# Tuning a nanobody against ClpS

The target was the ATP-dependent Clp protease adapter protein ClpS from *Vibrio parahaemolyticus* serotype O3:K6.

Target sequence: MSKNFEWVTPDSDLLERESTKVQPPKLYNVVLNNDDYTPMDFVIEVLERFFSHDIDKATQIMLKVHYEGKAVCGTYSAEIAETKVAQVTMYARENEHPLLCTMEQA

Starting nanobody, numbered sequentially rather than by an antibody scheme: QVQLQESGGGLVQAGGSLRLSCTTSGFKGRFYISSWFRQAPGEEREFVGAISRSGEGIDYADSVKGRFTISRDNAKNTFYLQMNSLKTEDTAVYYCAKEVLTLGGRRRGGPDYWGQGTQVTVSS

Folding the sequences together gives this model.
Amino acid sequence: MSKNFEWVTPDSDLLERESTKVQPPKLYNVVLNNDDYTPMDFVIEVLERFFSHDIDKATQIMLKVHYEGKAVCGTYSAEIAETKVAQVTMYARENEHPLLCTMEQA
Amino acid sequence: QVQLQESGGGLVQAGGSLRLSCTTSGFKGRFYISSWFRQAPGEEREFVGAISRSGEGIDYADSVKGRFTISRDNAKNTFYLQMNSLKTEDTAVYYCAKEVLTLGGRRRGGPDYWGQGTQVTVSS
């Protein structure tokens, strides 16, 4: 091959054609969901470790999961949110807890 | 390793008083219930009372209300059972226990950790 293509770069003027309209990036909420088996203290640890919340905020979010069934732990770009979901899920399963972490468009 | 150790058991005359202590090591949780149970010979283990970590939630079995008081000293990792106006039917092995709270609350059914027990004998 290959080819071909042109190792001609010239054009310089063909440049740039990007529109100036900028759309805000889509953001996603990372959510913890209630269950009857995951210890409250483990949930606080997850919130501190993976979402960088201090103990007071982690406790507030954990209690919201307990009383309201779910709570947002943080809001991120799609790629970061997916990483958080995977990290939390893996950590919970390593510790034998069924904690359900999901993401949804903010 | 979580370990609970009771102390303060012994022989006491009816009408007397006794204070049990339960010291916990290896436990670092903030969301738990500390409790006392007892078992008389030939009977099932029965609930005596429980206290939350904050001290605000306290519950007792009807058979001991007004006579027994649970308290805690979180700085010493210790909780207590003050037993007053003891009766011969209070004779039993007393166990301290801890129950870890889950997201759903108290849905796991009963304590997660138990002490070895201490004998309380109330003579007439």

Every structure and binding outcome here was predicted by modelling, not measured.

## Trial 1: R30S, L103I, G105R

Judged against the starting template, the R30S/L103I/G105R variant's predicted hold was neither firmer nor looser. In CDR1, S30 kept the backbone hydrogen bond to target D41 but lost arginine's packing against target I55. In CDR3, I103 kept leucine's contacts and added packing against target T38 and M40, while R105 hydrogen-bonded to the backbone of target Y67. Gains and losses may have cancelled, and the template stayed.

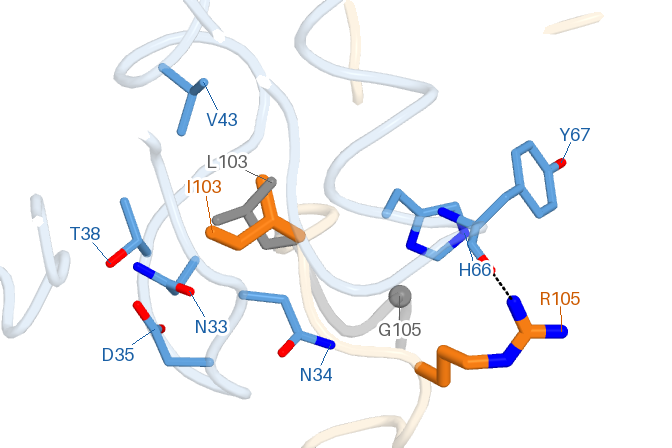
L103I and G105R, with old side chains gray, new ones orange, and target residues including T38, V43, H66 and Y67 blue. Each close-up shows one of several predicted models, with close polar atoms joined by dashes; only those that persist from model to model count as bonds in the text.

## Trial 2: G29Y, L103I, G105R

The G29Y/L103I/G105R variant was a keeper, predicted to bind better. Where glycine had only grazed target D41, Y29 lay against target P39 and D41. I103 again added target T38 and M40 to contacts that included V43, M62 and V65, a hydrophobic patch suited to a branched aliphatic side chain. R105 made little contact. The added packing plausibly helped, though no mutation was isolated. All three entered the template.

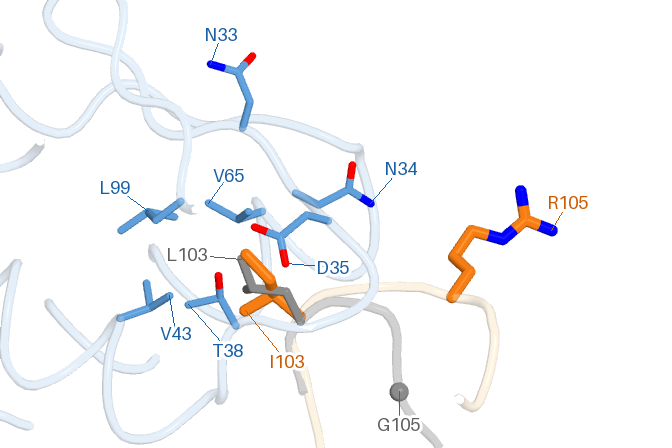
L103I and G105R with target N34, D35, T38, V43 and V65.

## Trial 3: R30H, I103T, G104L

According to the prediction, R30H, I103T and G104L made the binder far worse at holding ClpS. In the template, R30 formed a salt bridge with target D41, I103 occupied the hydrophobic patch, and G104 bonded backbone to backbone with target D35. The variant could not be placed reliably, so explanations are tentative: threonine may have been too polar, or leucine too bulky to replace glycine. The template was retained.

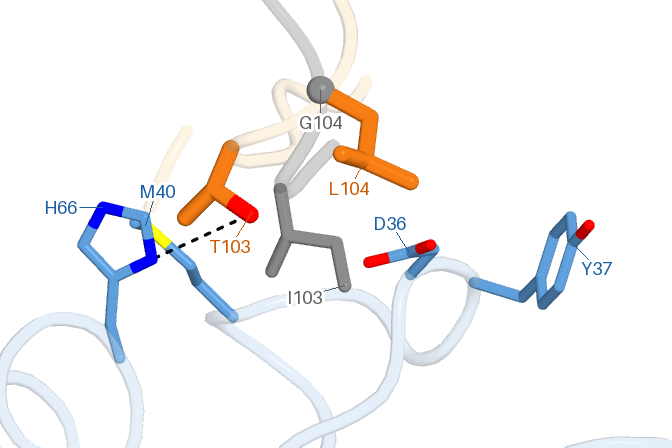
I103T and G104L, with the old binder laid onto the new pose, near target D36, Y37, M40 and H66.

## Trial 4: Y29M, R108N

Compared with the template, Y29M with R108N left the modelled grip about the same. M29 still rested on target D41 but not P39, and N108 largely lost arginine's contact with target Y37. New contacts elsewhere, including binder L101 against target M40, may have compensated. Neither mutation was kept.

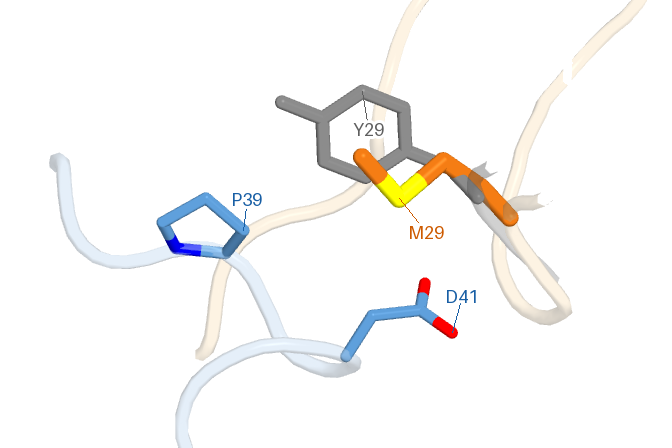
Y29M beside target P39 and D41.

## Trial 5: R30S, F31Y

The R30S/F31Y variant was dropped, as it was predicted to bind worse. S30 lost both the salt bridge and the backbone hydrogen bond to target D41. Y31 kept phenylalanine's packing against target M40, I44 and M62, but also lost its backbone bond to D41. Binder Y29 shifted from target P39 toward I44, E48 and I55, apparently without making up for the weaker anchoring.

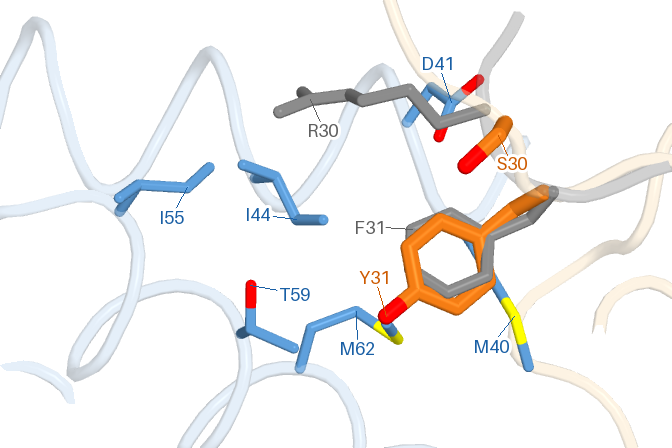
F31Y and R30S with target M40, D41, I44, I55 and M62.

## Trial 6: Y29S, F31Y

By the prediction, Y29S and F31Y left the binder far less able to hold the target. S29 merely brushed target D41, whereas tyrosine had covered both P39 and D41. Y31 reproduced phenylalanine's contacts, which made the missing ring at binder position 29 the likelier cause. The template did not change.

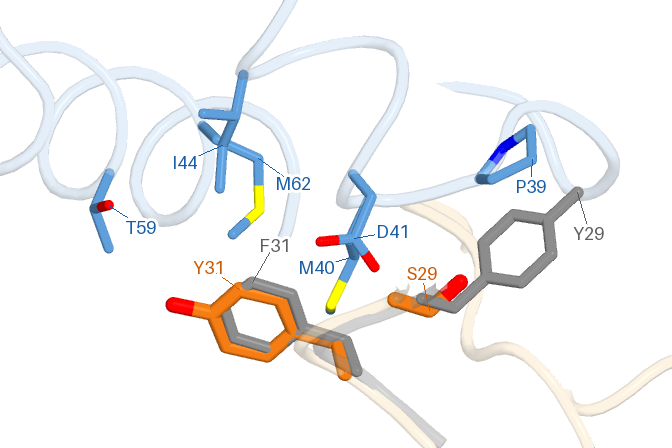
F31Y and Y29S with target P39, M40, D41, I44 and M62.

## Trial 7: R30S, F31Y, R105P

Against the template, the R30S/F31Y/R105P variant's computed hold was far looser, and it was discarded. As in trial 5, binder residues 30 and 31 lost their bonds to target D41. The only additional mutation was R105P, which therefore seemed to deepen the loss. Neither arginine nor proline made much contact there, so proline may have acted by restricting the CDR3 backbone.

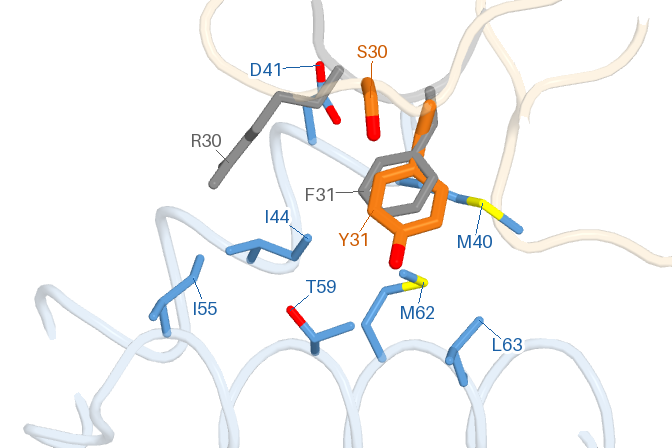
F31Y and R30S with target M40, D41, I44, T59 and M62.

## Trial 8: T102Y, I103W, R106N

The T102Y/I103W/R106N variant was one to drop, with far worse predicted binding. In the template, T102 nestled against target D36, Y37 and T38, both T102 and R106 hydrogen-bonded to target D36, and I103 was closely surrounded. Two large aromatics may not have fitted this snug site, but the variant gave no trustworthy pose in which to check.

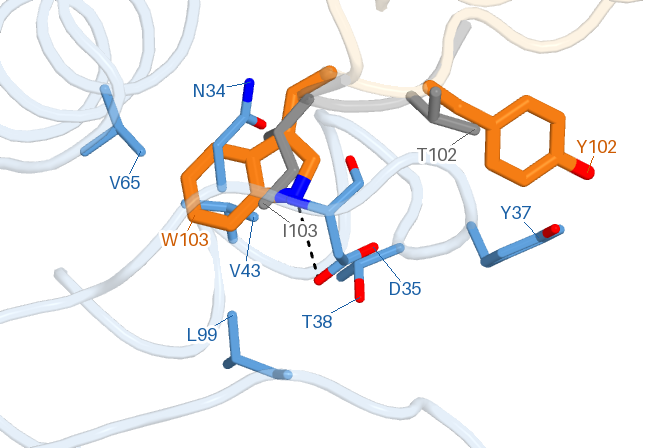
I103W and T102Y with target N34, D35, Y37, T38, V43 and V65.

## Trial 9: Y29S, R30S, F31Y

The prediction was that Y29S, R30S and F31Y made the binder worse at holding ClpS. S29 replaced ring packing with a hydrogen bond to target D41, S30 gave up the salt bridge, and binder V100 left target P39. However, S30 and Y31 kept their backbone bonds to target D41, and binder R108 gained a salt bridge with target D36. The new polar contacts may explain why the loss was milder than in trial 6. The template stood.

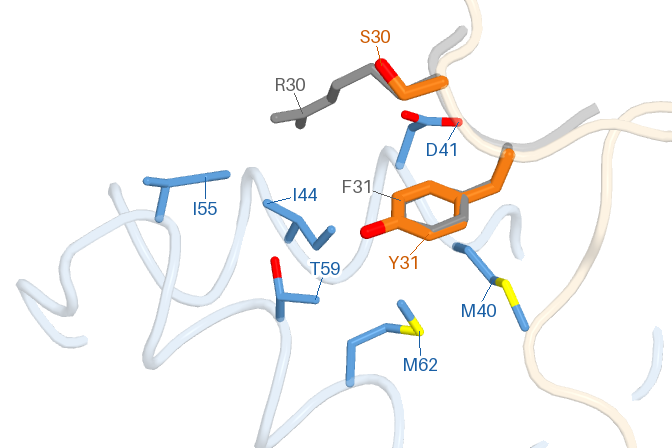
F31Y and R30S with target M40, D41, I44, I55 and M62.

## Trial 10: F31Y, E56D

Next to the template, the F31Y/E56D variant's expected hold was no firmer and no looser. Y31 matched phenylalanine's packing and its backbone bond to target D41, while binder residue 56, in CDR2, made no lasting contact as either acid. Tyrosine thus seemed tolerable here, suggesting that the earlier losses involving F31Y depended on its companion mutations. The variant was not adopted.

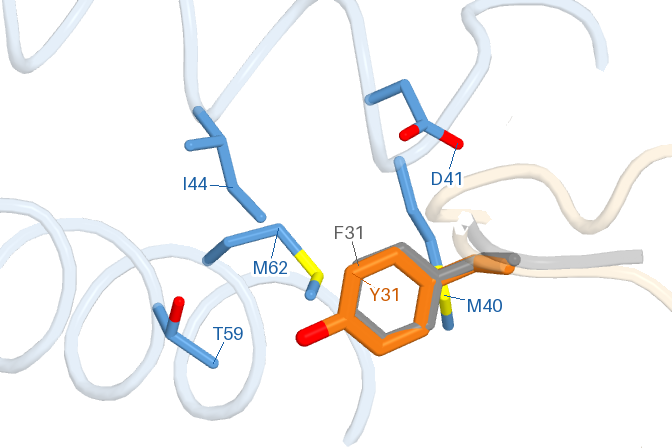
F31Y with target M40, D41, I44, T59 and M62.

## Trial 11: S54R, E56D, G109N

The S54R/E56D/G109N variant was kept as the new template, with better predicted binding. None of these positions touched the target consistently before or after, and binder Y29 lost its packing against target P39. The contacts did not explain the gain.

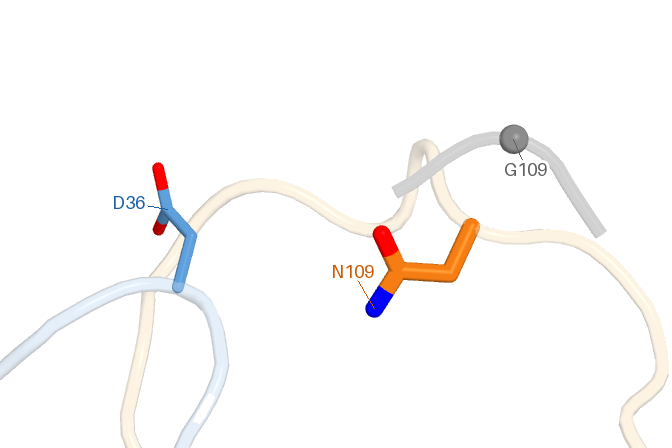
G109N with target D36.

## Trial 12: G55L, G110E

As modelled, G55L and G110E made the binder no better or worse at holding the target. L55 just reached target Y67, where glycine had made no stable contact, and binder residue 110 stayed unengaged. Binder R30 formed a salt bridge with target D41 that this template lacked, without evident benefit. The template was unchanged.

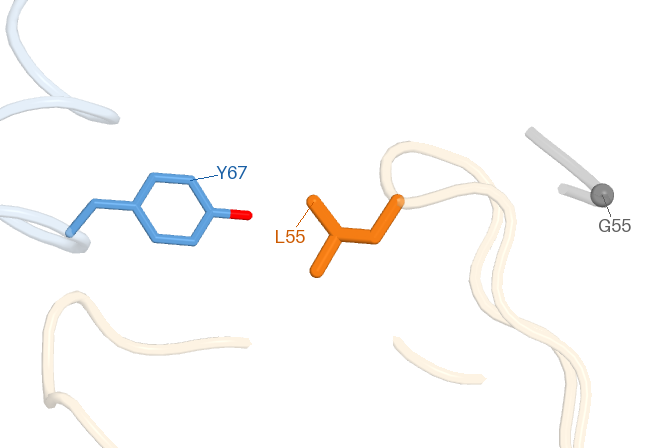
G55L near target Y67, with the old binder laid onto the new pose.

## Trial 13: R53Y, G55L

Judged against the template, the R53Y/G55L variant's predicted hold was firmer. Binder residue 53 had no consistent contact in either form, while L55 now skimmed target M40, L63, H66 and Y67. Binder F31 gained packing against target T59, and binder R106 a backbone hydrogen bond to target D36. Since G55L had brought no gain alongside G110E, R53Y may have helped indirectly, perhaps by repositioning CDR2. Both mutations were carried forward.

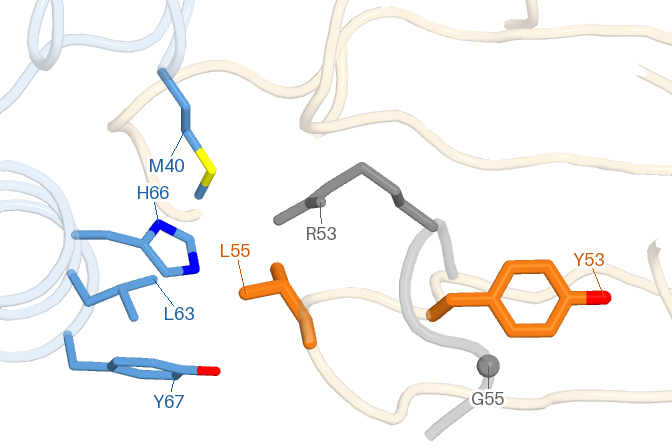
G55L and R53Y with target M40, L63, H66 and Y67, the old binder laid onto the new pose.

## Trial 14: K28T, R30S, V100I

The K28T/R30S/V100I variant was a keeper, computed to bind better. Binder residue 28 had no stable contact either way. S30 kept the backbone bond to target D41 while losing contact with I55, and in this template the arginine had no salt bridge to forfeit. I100, like valine, sat against target P39. Its extra carbon may have improved the fit, but the contacts did not single out a cause. All three mutations were retained.

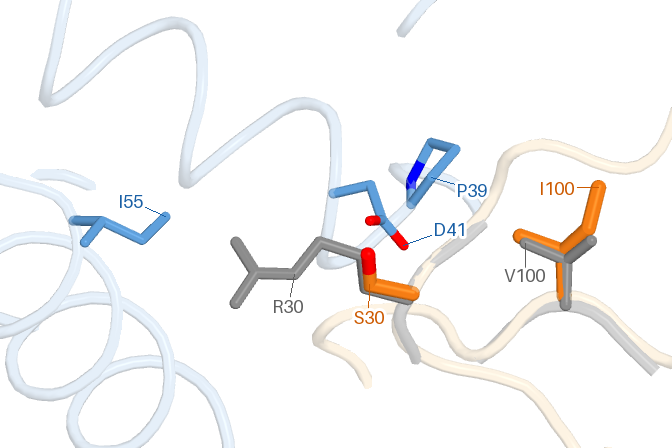
R30S and V100I with target P39, D41 and I55.

## The final design and what ClpS wants

The best design came from trial 14 and was predicted, with a confidently modelled interface, to bind far better than the start. It carried K28T, G29Y, R30S, R53Y, S54R, G55L, E56D, V100I, L103I, G105R and G109N.

Final sequence: QVQLQESGGGLVQAGGSLRLSCTTSGFTYSFYISSWFRQAPGEEREFVGAISYRLDGIDYADSVKGRFTISRDNAKNTFYLQMNSLKTEDTAVYYCAKEILTIGRRRRNGPDYWGQGTQVTVSS

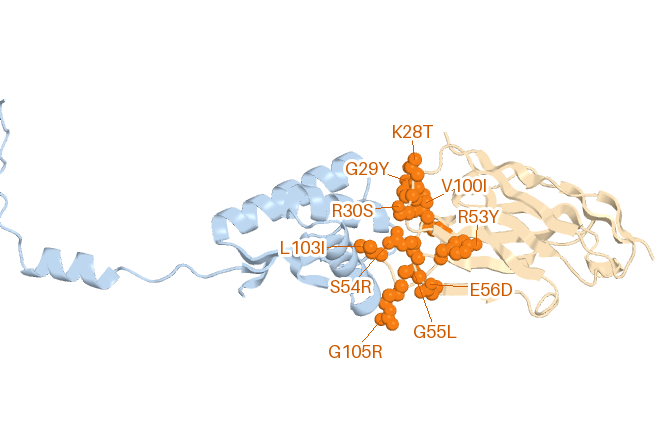
The final complex, with the target pale blue, the binder pale orange and side chains that differ from the start as orange spheres.

The predictions favored an interface built on binder residues 100–104. Aliphatic side chains at 100 and 101 met target P39 and M40, and a small polar threonine at 102 engaged target D36, Y37 and T38. Isoleucine at 103 sat among target M40, V43, M62 and V65, followed by glycine at 104. Backbone hydrogen bonds fastened this stretch to target D35, T38, M40 and H66.

In CDR1, they favored a sizeable side chain at 29, such as tyrosine or methionine, and an aromatic at 31 against target M40, I44 and M62. Binder position 30 could be arginine or serine, with the better designs preserving backbone bonds from 30 and 31 to target D41. Mutation sets involving CDR2 also improved predicted binding despite little direct contact.

The predictions argued against serine at binder position 29, proline at 105, and losing the backbone bonds to target D41. They also disfavored combinations that put a polar or very large residue at binder position 103 together with added bulk at 102 or 104, although those mutations were never tested singly.